# Fitting a minibinder to a helix and a strand edge

How can one small protein cover greasy side chains, accommodate the charges around them and satisfy an exposed backbone? Our site, on an ABM domain-containing protein from Dacrymycetaceae, poses this problem with a helical surface beside a strand edge. All structures and binding effects here are computed predictions, and none is measured.

Target sequence: MASNPSEIKGTSIHLIAQMTAKPGQAEAILKHLKNVQVNAHSDNEPGCNRYDVVRYEDHFAVIENYSTQGDVDIHMASEQFKAFAAEVESLTVPGTFILKFFGET

Starting minibinder, 92 residues: MKENDYDEEELREYLDKFKESFFLDYIKEAQKKGRSSSGLNFKSEEEAREFYRRFLEDFLERMRREGGKSKDEVMGEFTKELLRAMGFKVEN

This is the structural model for those sequences.
Amino acid sequence: MASNPSEIKGTSIHLIAQMTAKPGQAEAILKHLKNVQVNAHSDNEPGCNRYDVVRYEDHFAVIENYSTQGDVDIHMASEQFKAFAAEVESLTVPGTFILKFFGET
Amino acid sequence: MKENDYDEEELREYLDKFKESFFLDYIKEAQKKGRSSSGLNFKSEEEAREFYRRFLEDFLERMRREGGKSKDEVMGEFTKELLRAMGFKVEN
Repeated sequence: MASNPSEIKGTSIHLIAQMTAKPGQAEAILKHLKNVQVNAHSDNEPGCNRYDVVRYEDHFAVIENYSTQGDVDIHMASEQFKAFAAEVESLTVPGTFILKFFGET
Repeated sequence: MKENDYDEEELREYLDKFKESFFLDYIKEAQKKGRSSSGLNFKSEEEAREFYRRFLEDFLERMRREGGKSKDEVMGEFTKELLRAMGFKVEN
């Protein structure tokens, strides 16, 4: 007899990151976000349920969901995210890189 | 009496593992590139570690005064405050 405790709820975290590329920097941003996405979709981040990179011209957004705050912490500790974070100021129009955290409804 | 719902020593160890390294790596790369976002500019890694330690202790002191916090709430609040201190724009 198998028992599957379903734990659907909790305090899952939704994150929306937005940014606008400086002229000529959109492809560099895309490369970084794809590297972050590959790791986020891997077994390195089992608690990352969504990491969608979307784009319109030089405008990017990342739509994210993590099962717990701890999974966000794992994501932020990744080498790919840290490498991108270090380049944000040089690649994005000042004031346009915005992180928004939302709780589950 | 409003008590927090976490072991502070365990939380400190957790935050050091995930947040101190994130902060130090970020500051190291930013300074290597000649940038000083948020006005943070340290002469040495030791100075950056001391800033982080003071930031964490001040944060934990405020959480103790407020009380009534869960571990996840405190972890999330610390993450947002640290990002803001590092110069990132965090809404919510």

Each round makes one mutation in the incumbent, the best binder so far.

## Round 1

We begin with E to K at position 29, in the binder's first helix, where the glutamate rests against target A86. Would this likely compromise the binder's hold?

Prediction: Unlikely; the hold probably tightens, and K29 joins the incumbent. The lysine still touches A86. Binder F88 gains contact with target V88, while binder D25 loses both a repulsive approach to target E79 and a salt bridge to target K82. A positive charge may better suit this acidic stretch of the target.

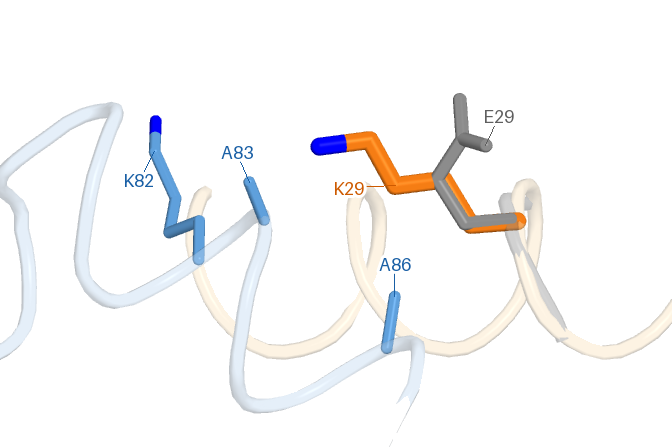
E to K at position 29, with the old side chain gray, the new one orange, and target K82, A83 and A86 blue. These views use one predicted model apiece and draw its polar contacts as dashes; the text counts only contacts that most of the models share.

## Round 2

Consider F to Y at position 18, where a first-helix ring lies against target D73 and I74. Does this variant show enhanced affinity over the incumbent?

Prediction: No, modelled affinity is comparable, so F18 stays. The tyrosine touches target P5 instead, perhaps an even trade.

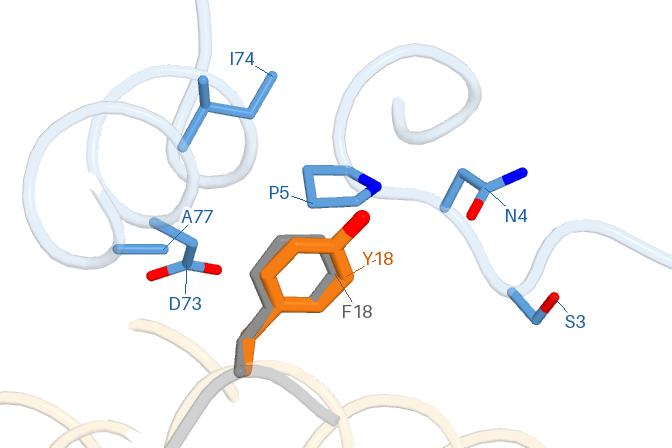
F to Y at position 18, with target P5, D73, I74 and A77.

## Round 3

In the binder's tail loop, K89 touches target I98 and forms a backbone hydrogen bond with target L99. May I ask whether K to R at position 89 is bad news for binding?

Prediction: Neither good nor bad news is expected, and the incumbent stands. Arginine keeps both contacts and bonds to the backbone of target G95, which may merely replace a bond to water.

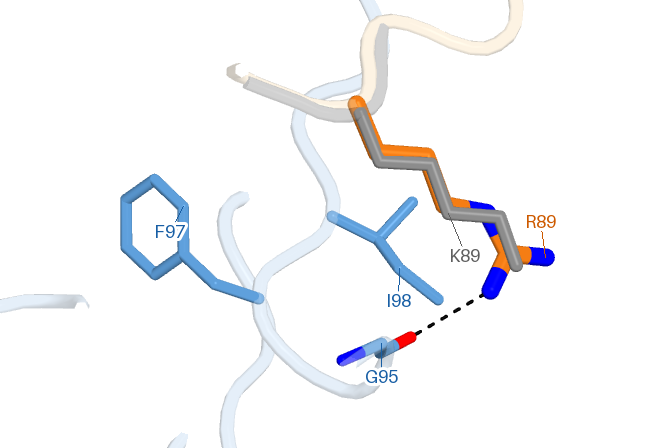
K to R at position 89, with target G95, F97 and I98.

## Round 4

Next door, binder V90 nestles against target L99 and F101. Would you say V to W at position 90 favours or disfavours binding?

Prediction: It strongly disfavours computed binding, so we keep valine. Tryptophan retains L99 but loses F101. Its large ring probably cannot fit where the compact valine reaches both.

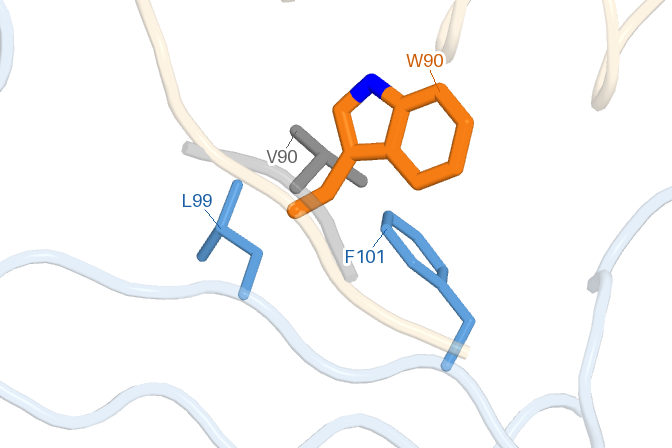
V to W at position 90, with target L99 and F101.

## Round 5

K to D at position 89 reverses the charge of the tail residue lying along target I98 and L99. Could you tell me whether affinity improves?

Prediction: No, predicted affinity is steady, and lysine stays. Aspartate preserves the packing and backbone bond, suggesting that charge matters little here. Elsewhere, binder E91 gains a backbone bond with target F101, while binder F88 leaves target V88.

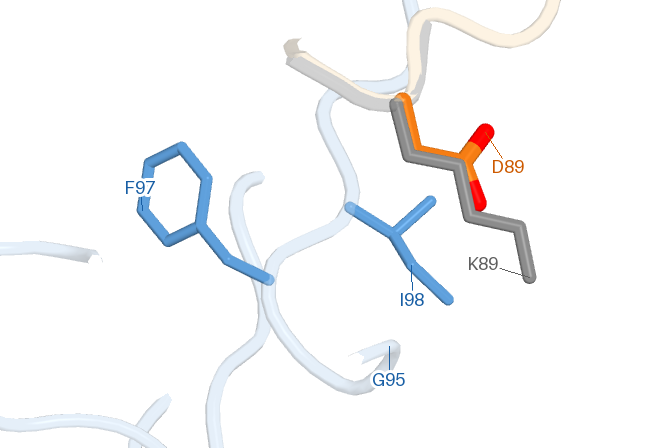
K to D at position 89, with target G95, F97 and I98.

## Round 6

In the binder's third helix, K80 leans on target F101. Is binding impaired by K to P at position 80?

Prediction: Yes, modelled binding is severely impaired, and the mutation is dropped. The variant cannot be placed reliably on the target, so its contacts are unknown. Proline lacks the amide hydrogen that a helix uses for bonding, and probably distorts this one.

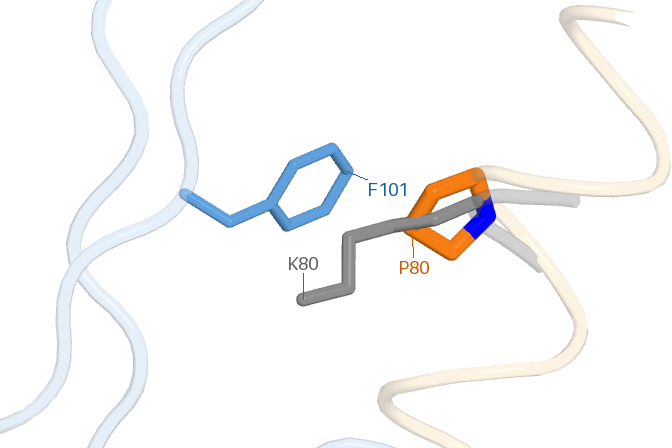
K to P at position 80, with the variant overlaid on the incumbent's pose beside target F101.

## Round 7

Binder R35 sits in a loop, touching target E89. Would R to M at position 35 likely compromise the hold?

Prediction: Unlikely; the hold probably stays the same, and arginine remains. Methionine touches target E89 and S90, so a long neutral side chain seems to serve equally well.

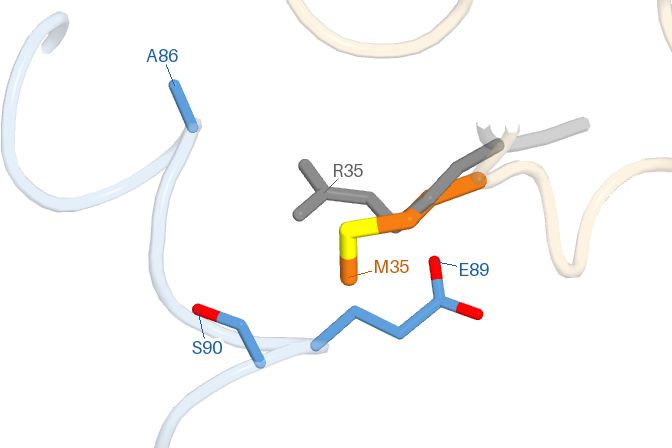
R to M at position 35, with target A86, E89 and S90.

## Round 8

A to L at position 30 enlarges a first-helix residue that has no consistent contact with the target. Does the variant show enhanced affinity over the incumbent?

Prediction: Yes, computed affinity is enhanced, and L30 is carried forward alongside K29. Leucine only grazes target A86, which hardly explains the gain. It might steady the binder's own fold.

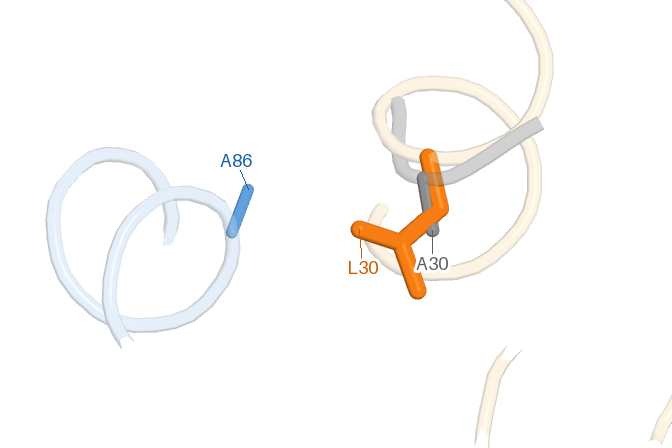
A to L at position 30, with target A86.

## Round 9

In the incumbent's first helix, K33 hydrogen-bonds to the backbone of target A86 and forms a salt bridge with target E87. Is K to A at position 33 bad news for binding?

Prediction: Yes, it is expected to be bad news, so lysine stays. Alanine makes no lasting target contact, and losing both polar links is the likely cost.

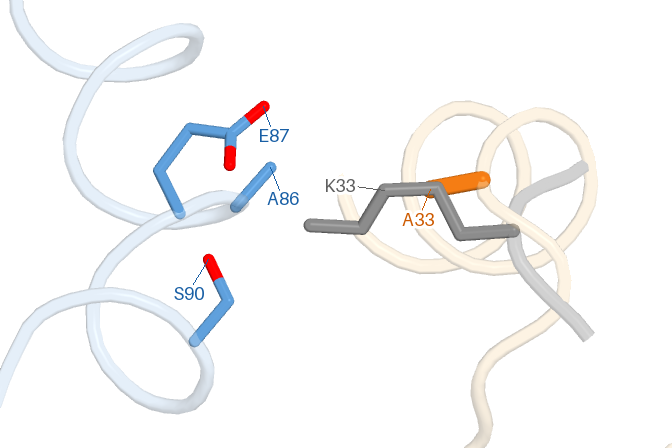
K to A at position 33, with target A86, E87 and S90.

## Round 10

K to M at position 89 removes the charge where the tail meets target I98 and L99. Does this favour or disfavour binding?

Prediction: It does neither in the model, and the incumbent holds. Methionine keeps those contacts and adds target G95. Binder E91 exchanges its salt bridge to target K100 for a backbone bond with target F101. Position 89 seems to work mainly through its backbone.

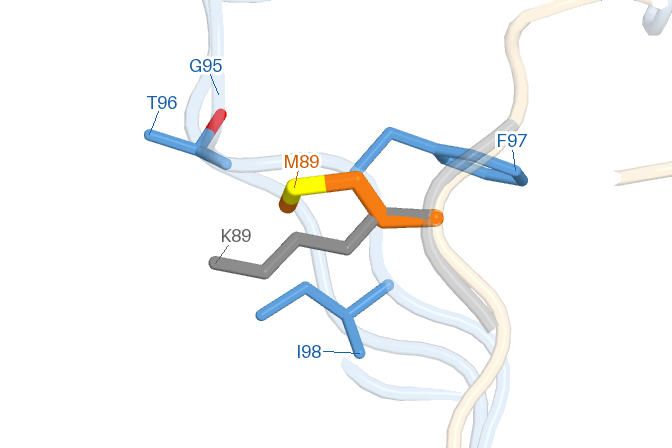
K to M at position 89, with target G95, T96, F97 and I98.

## Round 11

On the binder's third helix, T79 hydrogen-bonds to target Q69 and sits against target M76. Can you tell me whether T to N at position 79 improves affinity?

Prediction: No, predicted affinity drops, and we retain threonine. Asparagine only brushes target Q69, V72, D73, M76 and F101. Its amide apparently cannot replace the compact combination of a bonding hydroxyl and a packing methyl group.

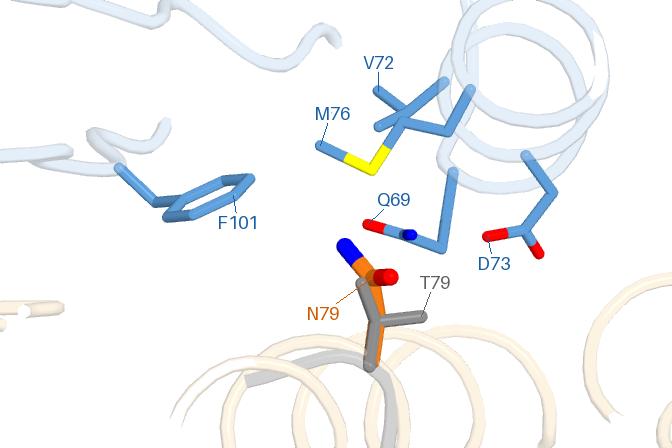
T to N at position 79, with target Q69, V72, D73, M76 and F101.

## Round 12

Take K to E at position 89, again in the tail beside target I98 and L99. Is binding impaired?

Prediction: No, computed binding is preserved, and the incumbent is unchanged. Glutamate keeps the I98 contact and the L99 backbone bond, as arginine, aspartate and methionine do, which plausibly explains why they all fare alike.

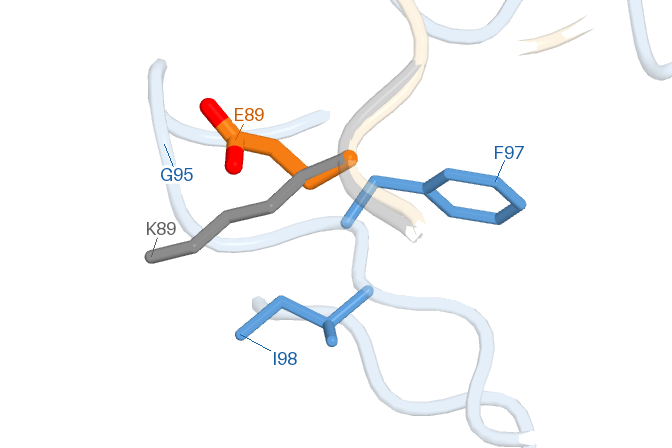
K to E at position 89, with target G95, F97 and I98.

## Round 13

Binder D25, in the first helix, lies against target K82. Would D to Q at position 25 likely compromise the hold?

Prediction: Yes, it likely compromises the hold severely, so aspartate stays. Glutamine keeps the contact and even hydrogen-bonds to K82, so the contacts do not explain the loss. The negative charge may matter even without a steady salt bridge.

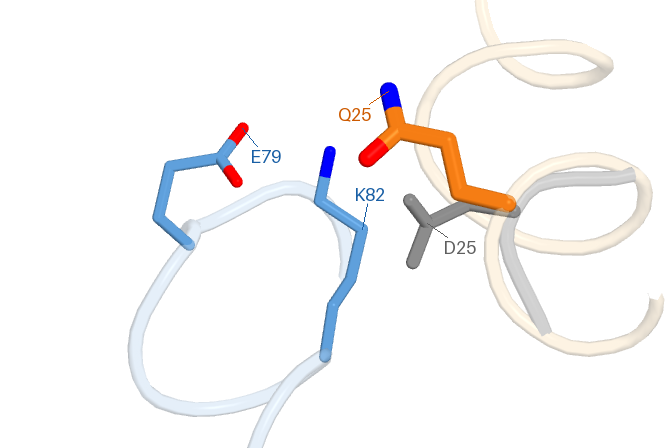
D to Q at position 25, with target E79 and K82.

## Round 14

Earlier in that helix, binder Y14 both touches target D73 and hydrogen-bonds to it. Does Y to K at position 14 give enhanced affinity over the incumbent?

Prediction: No, modelled affinity is diminished, and tyrosine is kept. The binder shifts, leaving lysine just skimming target G103. Binder F18 loses target I74 and A77, and binder K19 no longer presses against D73. The tyrosine probably helps position this end of the helix.

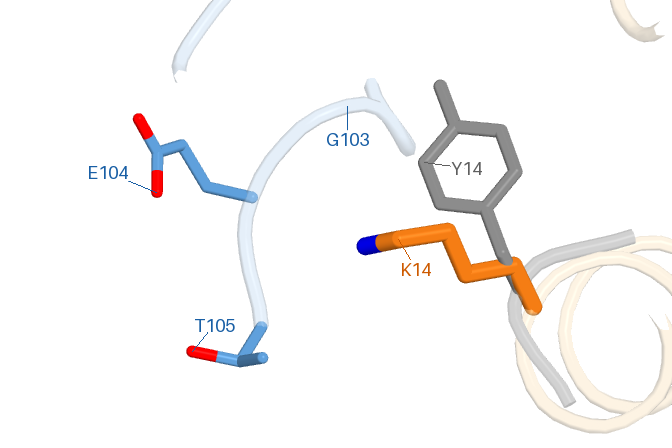
Y to K at position 14, with the incumbent overlaid on the new pose near target G103, E104 and T105.

## Round 15

From the first helix, binder F22 reaches target M76, F81 and K82. May I ask whether F to I at position 22 is bad news for binding?

Prediction: Yes, very bad news is expected, and phenylalanine remains. Isoleucine touches target M76 and A77 but misses F81 and K82. Being hydrophobic seems insufficient without the ring's reach and flat shape.

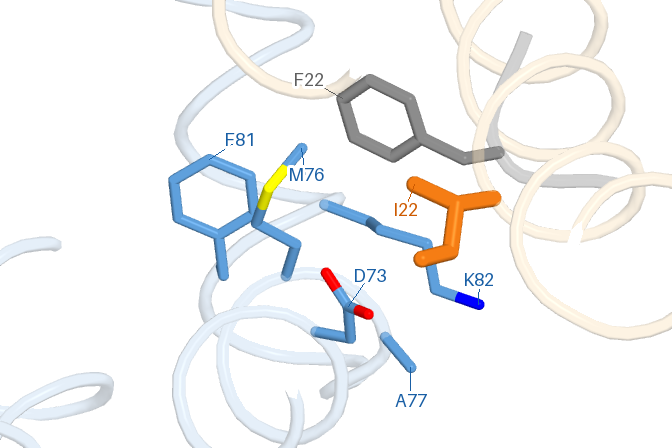
F to I at position 22, with target M76, A77, F81 and K82.

## Round 16

Binder K19, on the same helix, rests against target D73 and forms a salt bridge with it. Does K to I at position 19 favour or disfavour binding?

Prediction: It disfavours predicted binding, so we keep lysine. Isoleucine finds no regular partner, and the binder sits differently on the target. The charge pair probably helps set its orientation.

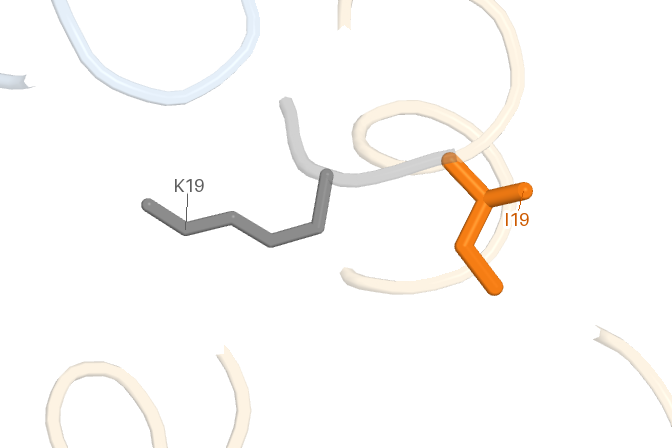
K to I at position 19, with the incumbent overlaid on the new pose and no target residue near enough to draw.

## Round 17

At the tip of the binder's tail, N92 hydrogen-bonds to the backbone of target F101. Could you tell me whether N to E at position 92 improves affinity?

Prediction: No, computed affinity is steady, and asparagine stays. Glutamate scarcely reaches F101. Binder E91 gains a backbone bond there but loses its salt bridge to target K100, while binder K89 picks up target G95. These changes may cancel out.

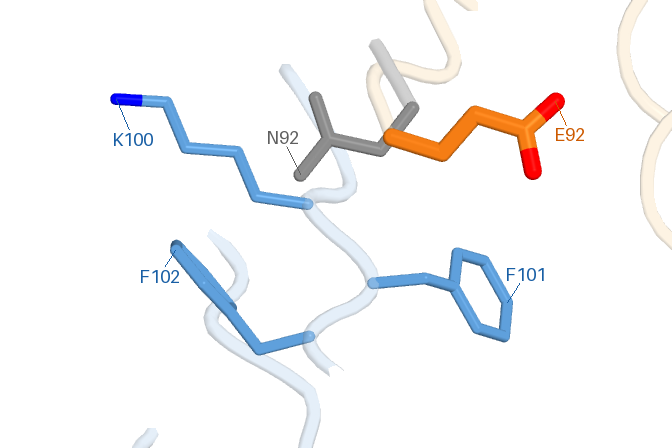
N to E at position 92, with target K100, F101 and F102.

## What this target wants

The best design combines E to K at position 29 with A to L at position 30. It is predicted to bind far better than the start, with a confidently modelled interface.

Final sequence: MKENDYDEEELREYLDKFKESFFLDYIKKLQKKGRSSSGLNFKSEEEAREFYRRFLEDFLERMRREGGKSKDEVMGEFTKELLRAMGFKVEN

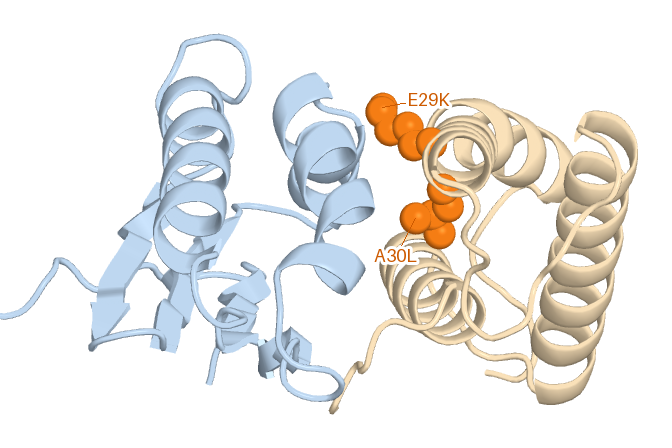
The final complex, with the target pale blue, the binder pale orange, and the changed side chains K29 and L30 as orange spheres.

Along the binder's first helix, the predictions favour Y14 and K19 around target D73, an aromatic ring at 18, and F22 against target M76 and F81. They prefer aspartate at 25 near target K82, lysines at 29 and 33 toward target A86 and E87, and leucine at 30. In the third helix, they favour T79 spanning target Q69 and M76.

At the target's strand edge, they favour backbone pairing with L99 and a compact binder V90 touching both L99 and F101. Binder position 89 tolerates varied side chains, and 35 and 92 each accept the one substitution tried.

The predictions argue against proline at 80, a bulky ring at 90, losing the ring at 22, and removing the charges at 19, 25 or 33. An extra hydrogen bond alone does not promise a better design.